Q: The target is the Sm-like protein LSm5 from Alveolata: MASISAAPSYLPLALIDKCIGSRIWVIMKGDKEIVGTLRGFDDYVNMVMDDVREYTFTPQGKKITHLESILLNGNNITMLAASALGG
The starting binder is an antibody Fv: VH: QVQLVQSGAEVKKPGSSVKVSCKASGGTFSNYGVGWVRQAPGQGLEWVGSVDLIYGTTNYARKFQGRVTITADKSSNIAYMELTSLRFEDTAVYYCARAQAVIDIKTLRLLFPPFEVWGQGTTVTVSS VL: QSALTQPPSASGSPGQSVTISCTGTYNDDGKNNLVSWYQQHAGKVPKLMIFERSAHGSGVPDRFSGSKSGNTASLTVSGLQAEDEADYYCSSFNINTDIHVFGGGTKLTVL

The two are predicted to dock like this:
Amino acid sequence: MASISAAPSYLPLALIDKCIGSRIWVIMKGDKEIVGTLRGFDDYVNMVMDDVREYTFTPQGKKITHLESILLNGNNITMLAASALGG
Amino acid sequence: QVQLVQSGAEVKKPGSSVKVSCKASGGTFSNYGVGWVRQAPGQGLEWVGSVDLIYGTTNYARKFQGRVTITADKSSNIAYMELTSLRFEDTAVYYCARAQAVIDIKTLRLLFPPFEVWGQGTTVTVSS
Amino acid sequence: QSALTQPPSASGSPGQSVTISCTGTYNDDGKNNLVSWYQQHAGKVPKLMIFERSAHGSGVPDRFSGSKSGNTASLTVSGLQAEDEADYYCSSFNINTDIHVFGGGTKLTVL
């Protein structure tokens, strides 16, 4: 049976693929944000990142932690931004 | 570094139209958004509208709906804002700005929230 | 479209911290509004300082940070310096409607 519906949800995953090797900025559930180099991701948007700065925001201020490598669970990611998404 | 270069200052009469251009140099509008933000003399920033270069979707502030048209041409890297039926209160500096794409992981929607690169502004003066 | 309220002015001495509030971010679908902060020196074009909580863009120092709690977002400038004297605007982005709203701006004075 032929489908006539568009499926635009696949385009964002293709855009994430273009970010491999680039610095990305990740907003997590809770009060955490992550900046690092994207090395890979899966269909569930679990991510491996290198050279990571982890920002934890508390009422007492922000805490910055430097990590050599991290595995992010896609279930904990809310937003992703990268300059490489533009091209 | 990308730079946004806008067309020159305009002096217009009430009831006329203005079309401001914005060209990306040293970079591209492809896969970004373009927003237009104005600032009347001595006043704050006011969003006019935006277009994205992935889906071609436009969004306009309610106060400009029906009077503004925002377009962009990927091949030339030029975006335009046209404002019609000009009034004295439309006197302002009009900025274009390139918006970074942000992916909402839960919905897989593309959003264009932050204006990361700004043009130099175009002064539009409406006087009789 | 929701209105965003900022204090018209704020001040601090060099080395201190100053916080600028931006109220009205909750009236959309709440926790999904995205907040940006822009700096504008007199006679200059705006510059993105913060998207959500973190410094963005080239040359934005880590002493600039954002916070969000309920209906209010805040910009904090720690280690205040003379060059921080400028107008600061918050904006909200409604993730459901794609509408931007700017706050009225806050003039920050360094004493």
């Amino acid at each position: 049976m032929a489908s006539i519906s568009a499926a635009p949800s696949y385009l964002p995953l293709a855009l994430i693929d273009k970010c491999i090797g680039s610095r990305i900025w990740v907003i997590m559930k809770g009060d955490k944000e992550i900046v690092g180099t994207l090395r890979g991701f899966d269909d569930y948007v679990n991510m491996v990142m290198d050279d990571v700065r982890e920002y934890t925001f508390t009422p007492q201020g922000k805490k910055i932690t430097h990590l050599e490598s991290i595995l992010l669970n896609g279930n904990n990611i809310t937003m992703l931004a990268a300059s490489a998404l533009g091209g | 570094q990308v730079q946004l270069v806008q067309s020159g200052a305009e002096v217009k009469k009430p009831g006329s139209s203005v079309k401001v251009s914005c060209k990306a140099s040293g970079g591209t509008f492809s896969n970004y958004g373009v927003g237009w933000v104005r600032q009347a003399p001595g006043q704050g920033l006011e969003w006019v509208g935006s277009v994205d270069l992935i889906y071609g979707t436009t969004n306009y502030a309610r106060k400009f709906q029906g009077r503004v048209t925002i377009t962009a041409d990927k091949s030339s890297n030029i975006a335009y804002m046209e404002l019609t039926s000009l009034r004295f209160e439309d006197t302002a500096v009009y900025y274009c700005a390139r918006a970074q794409a942000v992916i909402d992981i839960k919905t897989l929607r593309l959003l264009f929230p932050p204006f990361e690169v700004w043009g130099q502004g175009t002064t539009v003066t409406v006087s009789s | 479209q929701s209105a965003l309220t900022q204090p018209p002015s704020a001040s601090g001495s060099p080395g201190q911290s100053v916080t600028i509030s931006c109220t009205g971010t909750y009236n959309d679908d709440g926790k999904n509004n995205l907040v940006s902060w822009y700096q504008q020196h007199a006679g200059k074009v705006p510059k993105l300082m913060i998207f959500e909580r973190s410094a963005h863009g080239s040359g934005v120092p880590d002493r600039f940070s954002g916070s969000k709690s309920g209906n209010t977002a805040s910009l904090t400038v720690s280690g205040l310096q003379a060059e921080d004297e400028a107008d600061y605007y918050c904006s909200s982005f409604n993730i459901n409607t794609d509408i931007h709203v700017f706050g009225g701006g806050t003039k920050l004075t360094v004493l």
Where do they meet?

A: Heavy CDR-H3 runs along the target's T78–L80 strand, making backbone hydrogen bonds, and covers helical P12, L13, L15 and I16. Light CDR-L2 meets target W25, I27, E33 and F57. Numbering is sequential along each chain, and binder residues are marked heavy or light. All structures and outcomes here are computed, not measured. Each design is compared with the best so far, the parent.

Q: Is heavy I103L beneficial, detrimental or neutral?

A: Neutral, as predicted. This CDR-H3 residue keeps its backbone bond to target L80 and its contact with I16, trading P12 and L85 for L80 packing. A similarly sized aliphatic group seems to serve equally well.

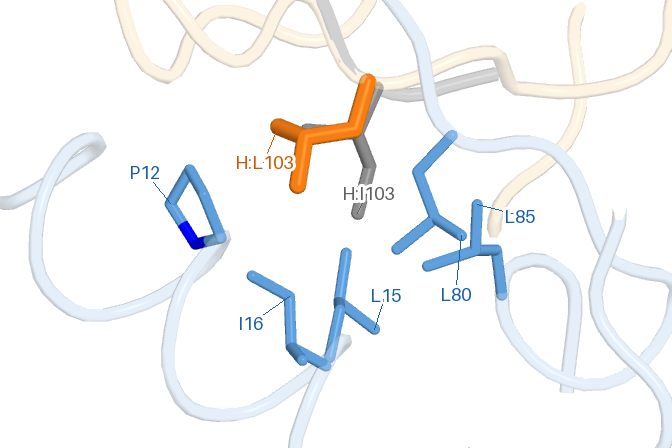
Heavy I103L is shown by target P12, I16, L80 and L85, with the old side chain gray, the new orange and target residues blue. Only one of the repeated predictions is pictured each time, with dashes for its possible hydrogen bonds; the text follows the consensus of the predictions, so the two can differ.

Q: Should heavy Y55E count as gaining binding?

A: No, predicted binding is about level. The CDR-H2 tyrosine touches target L11, while glutamate finds no lasting partner, so that contact appears dispensable.

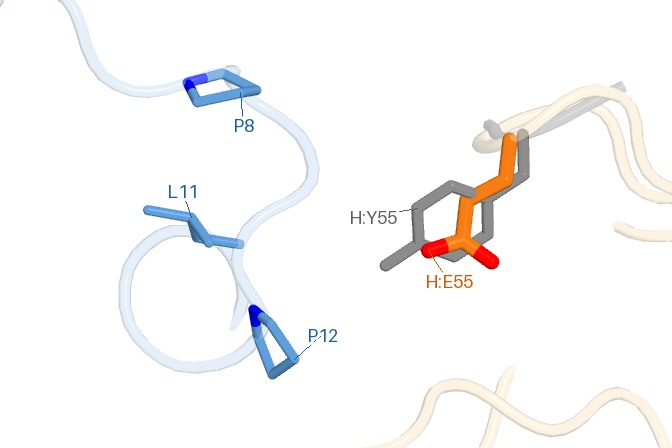
Heavy Y55E is shown with target P8, L11 and P12.

Q: Does heavy Y32H + D104W + L108V make a better binder?

A: No, a far worse one in the model. In CDR-H1, heavy H32 leaves target G86 and only grazes S83 and L85. In CDR-H3, heavy W104 adds target T78 to M79, but the shorter heavy V108 loses L13. Heavy I103 and I105 also shed hydrophobic contacts. No single replacement can be blamed.

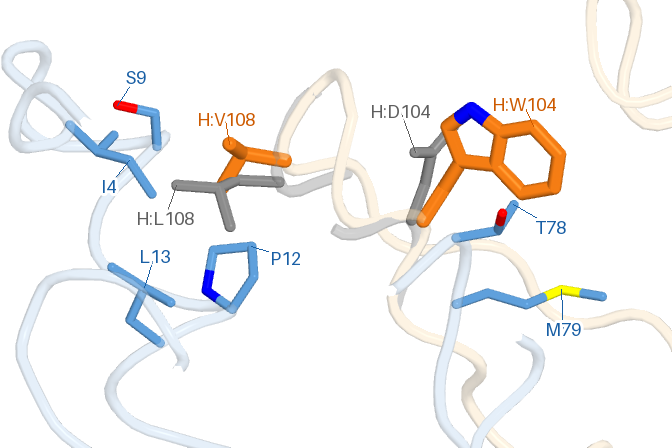
Heavy L108V and D104W are shown with target P12, L13, T78 and M79.

Q: How does heavy D104P affect binding?

A: Negatively, by prediction. Proline still touches target M79, but heavy I103 loses L85, and heavy N31 and Y32 lose G86, despite new contacts elsewhere. A rigid ring between the strand-pairing heavy I103 and I105 may distort the loop.

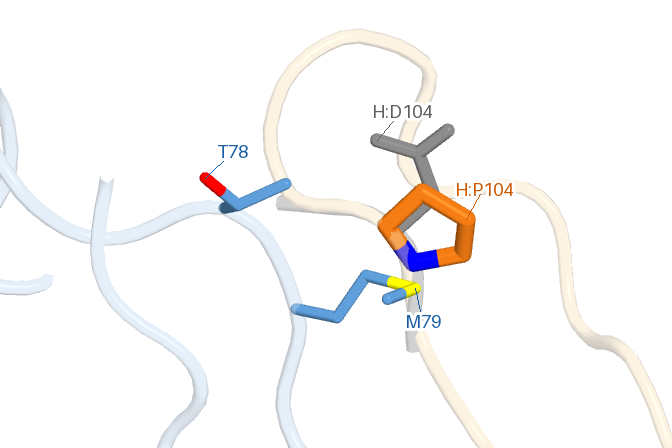
Heavy D104P is shown with target T78 and M79.

Q: Does heavy Q100L hurt binding?

A: No, modelled binding is essentially unchanged. This CDR-H3 position swaps a hydrogen bond to the target A82 backbone for nonpolar contact with A81 and A82, apparently an even trade.

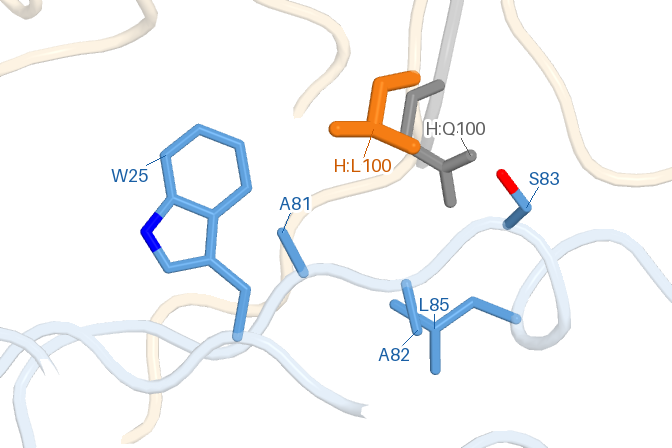
Heavy Q100L is shown with target A81, A82 and S83.

Q: True or false: light L34S binds less tightly than the parent.

A: True, it is predicted to bind far less tightly. The CDR-L1 leucine rests against target M79, and serine does not. Heavy D104 and L111 lose M79 too, suggesting that the leucine supports a greasy pocket shared by both chains.

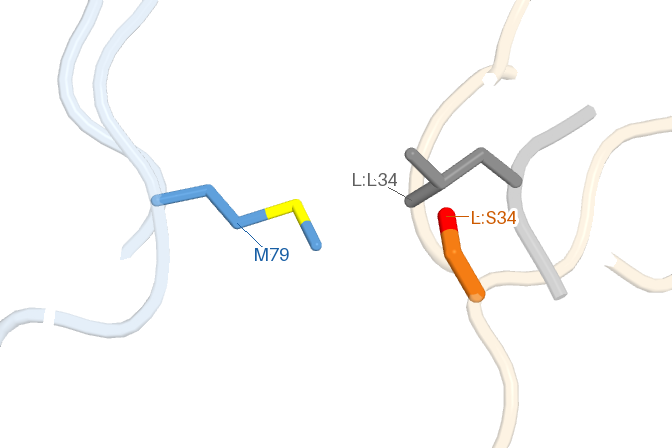
Light L34S is shown with target M79.

Q: Which label fits heavy V102R: beneficial, detrimental or neutral?

A: Detrimental, in the prediction. This CDR-H3 arginine keeps valine's contact with target M79 and adds A81, but heavy D104 and L111 again lose M79. A long, charged side chain probably disrupts that nonpolar pocket.

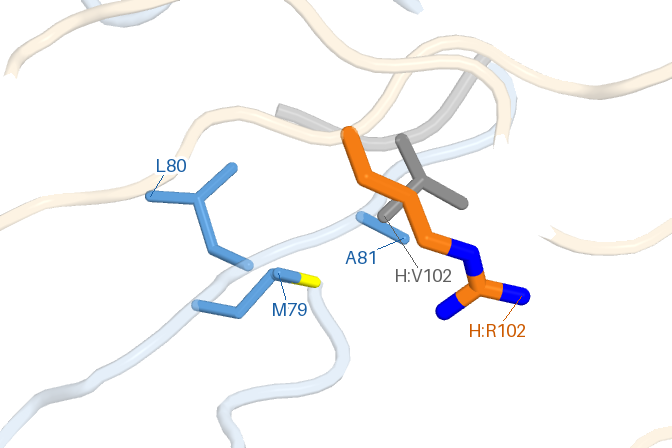
Heavy V102R is shown with target M79, L80 and A81.

Q: Is heavy L108M a gain-of-binding variant?

A: Yes, it gains predicted binding and becomes the parent. Methionine keeps leucine's contacts with target P12 and L13 and reaches S9, although heavy I105 loses M79. Its longer, flexible chain may follow the helix surface better.

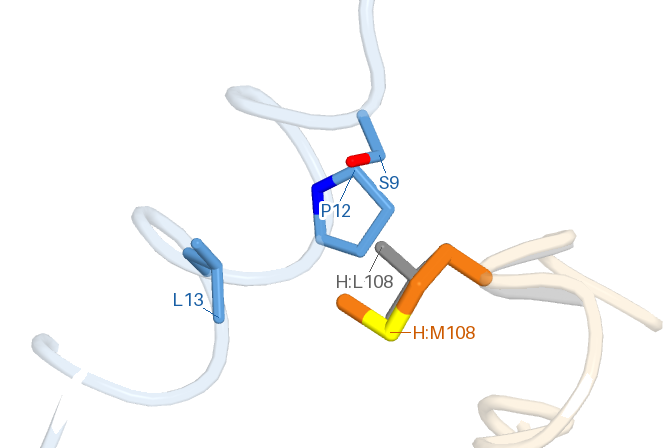
Heavy L108M is shown with target S9, P12 and L13.

Q: Does heavy A101P + light K31D + light S54G improve the binder?

A: Yes, the model says so, and all three carry forward. Heavy P101 in CDR-H3, like the alanine, only skims target L80–A82. Light position 31 in CDR-L1 has no stable contact either way. Light G54 in CDR-L2 gives up target W25 but still bonds to E33, through a backbone hydrogen bond. Light H56 gains a hydrogen bond to target W25, and light D62 a salt bridge to K62. The loops may settle better, but credit cannot be divided.

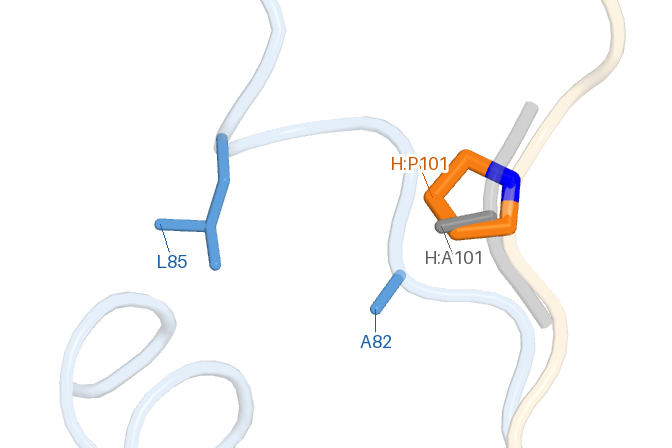
Heavy A101P is shown with target A82 and L85.

Q: What is the effect of heavy Y55E on this parent?

A: Neutral, as computed. The tyrosine has already lost target L11, and glutamate also stays out of contact. Small gains elsewhere make no evident difference.

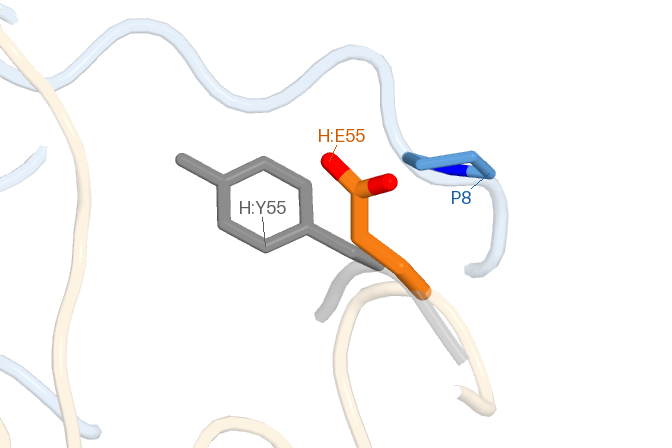
Heavy Y55E is shown with target P8.

Q: Is binding hurt by heavy P101L + light R53K + light G54S?

A: Yes, predicted binding suffers. Heavy L101 gains target L15 and a backbone bond to A82. Light K53 keeps arginine's salt bridge to target D31 and contact with F57, but loses its backbone hydrogen bond with E33. Light S54 still bonds to target E33, while light D62 loses its salt bridge to K62. Light-chain losses may outweigh heavy-chain gains, though no replacement is isolated.

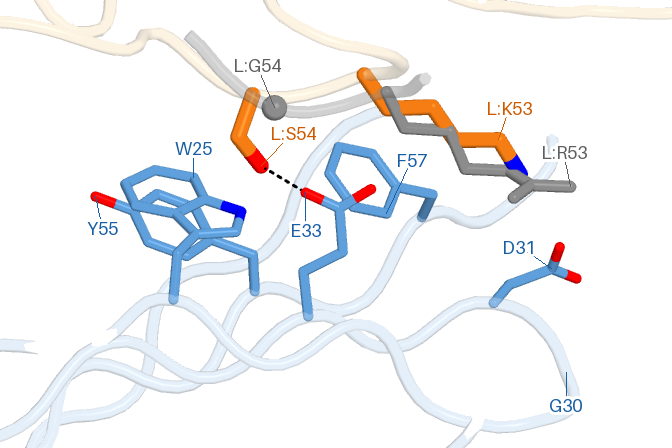
Light R53K and G54S are shown with target D31, E33 and F57.

Q: True or false: light A55P weakens binding relative to the parent.

A: False; it is predicted to bind more tightly and becomes the parent. Alanine only brushes target W25, whereas proline lies against both W25 and Y55. Light D62 also engages target Y55, although light H56 loses its hydrogen bond to W25. Proline's ring suits aromatic faces and may stiffen CDR-L2.

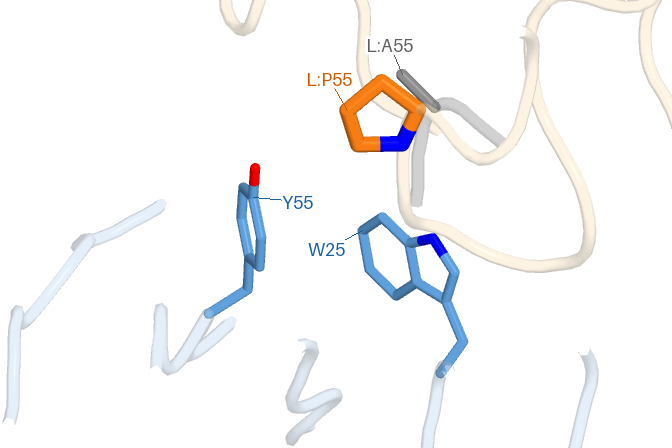
Light A55P is shown with target W25 and Y55.

Q: Would you call heavy I103F beneficial, detrimental or neutral?

A: Detrimental, by prediction. Phenylalanine keeps the backbone bond to target L80, loses L85 and adds packing with L13 and L80, while heavy I105 loses L80. Leucine also gives up L85 without penalty, so the ring's bulk is the likelier problem.

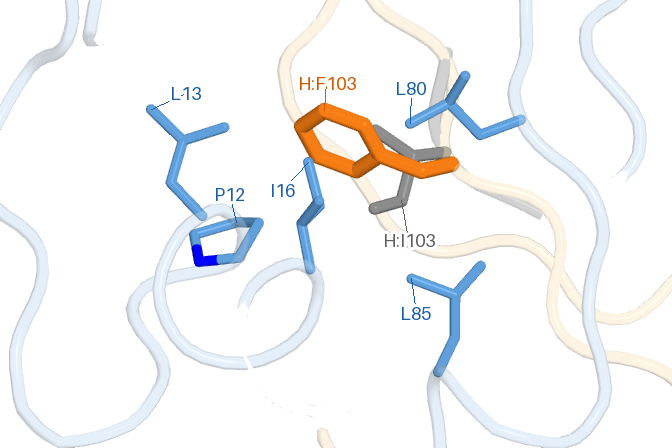
Heavy I103F is shown with target P12, L13, I16, L80 and L85.

Q: Does heavy I54V + D104P + T107S gain binding?

A: No, it loses a great deal of predicted binding. Heavy V54 in CDR-H2 keeps target L11, and CDR-H3 position 107 makes no lasting contact before or after. Heavy P104 slips to the fringe of target M79. That proline is suspect, being unfavorable alone, but the others may contribute.

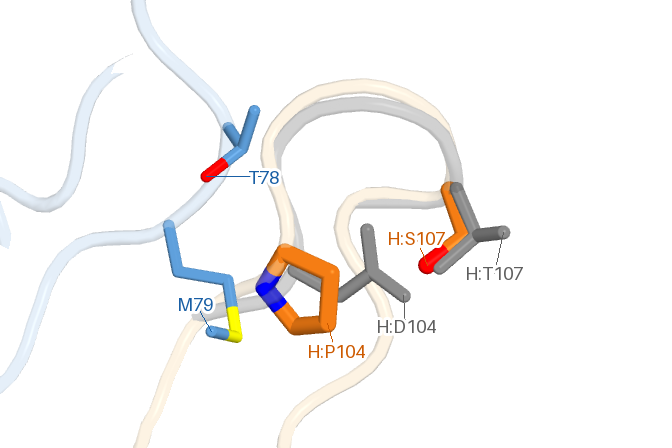
Heavy D104P and T107S are shown with target T78 and M79.

Q: Is the binder better with heavy Y32S + I54Y + L110F?

A: No, it is modelled as worse. Heavy S32 loses tyrosine's hydrogen bond to the target S83 backbone and its contacts with S83 and G86. Heavy Y54 and CDR-H3 F110 both leave target L11: the first moves to L15, and the second keeps L15 and adds L85. Any of these shifts could be responsible.

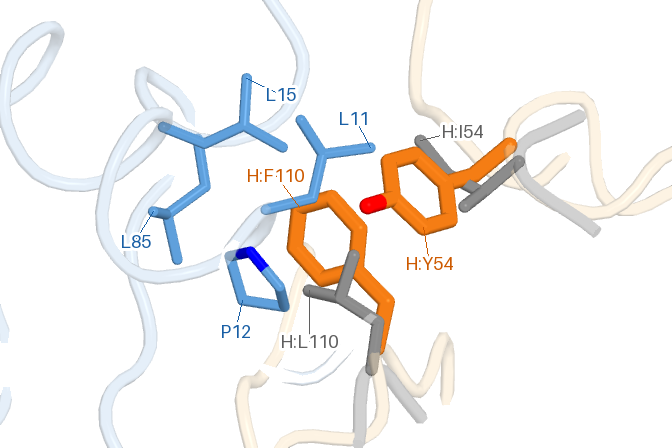
Heavy L110F and I54Y are shown with target L11, L15 and L85.

Q: What does light G54Y do to binding?

A: The predicted effect is negative, and strongly so. Tyrosine reaches target W25, V35 and Y55, even hydrogen-bonding to Y55. But the backbone hydrogen bond with target E33 disappears, and light P55 loses both aromatic partners. Serine and glycine both permit an E33 bond, so this spot seems to need a small residue.

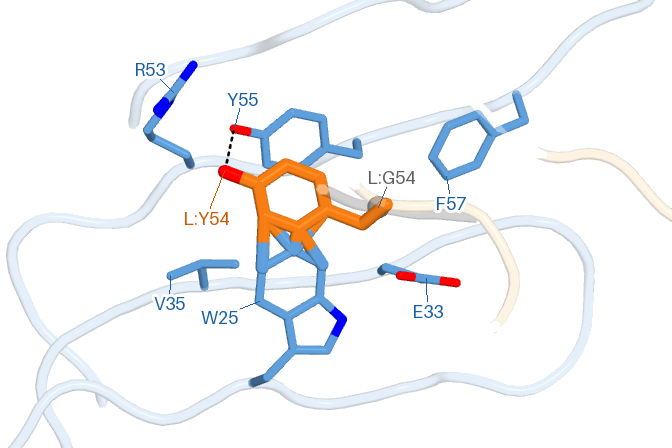
Light G54Y is shown with target W25, E33, V35 and Y55.

Q: Which design is best overall?

A: The one with heavy A101P + heavy L108M + light K31D + light S54G + light A55P, predicted to bind far better than the start.
Its sequence: VH: QVQLVQSGAEVKKPGSSVKVSCKASGGTFSNYGVGWVRQAPGQGLEWVGSVDLIYGTTNYARKFQGRVTITADKSSNIAYMELTSLRFEDTAVYYCARAQPVIDIKTMRLLFPPFEVWGQGTTVTVSS VL: QSALTQPPSASGSPGQSVTISCTGTYNDDGDNNLVSWYQQHAGKVPKLMIFERGPHGSGVPDRFSGSKSGNTASLTVSGLQAEDEADYYCSSFNINTDIHVFGGGTKLTVL

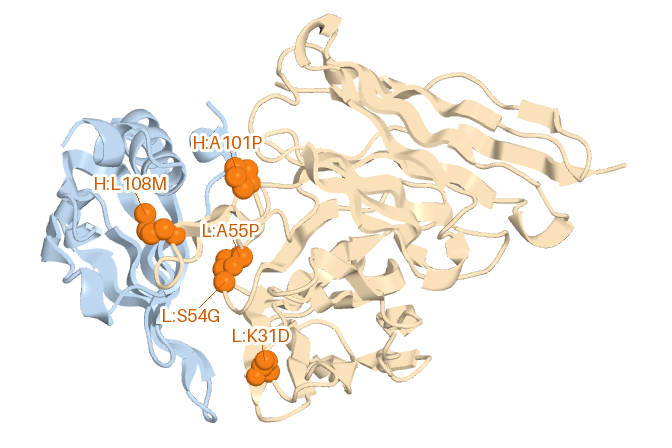
The final complex is shown with the target pale blue, the binder pale orange and side chains that differ from the start as orange spheres.

Q: What does this target want from a binder?

A: The predictions favor a CDR-H3 whose heavy I103 and I105 pair backbones with target L80 and T78 and present aliphatic side chains. Around target M79 they favor nonpolar light L34 and compact heavy V102, and against P12 and L13, flexible heavy M108. In CDR-L2 they favor a small residue at light 54 beside target E33, then light P55 against target W25 and Y55. Heavy 55 and 100 tolerate the replacements tried.

They disfavor serine at light 34, arginine at heavy 102, proline at heavy 104, and aromatic bulk at heavy 103 or light 54. A larger side chain's new contacts can come at its neighbors' expense.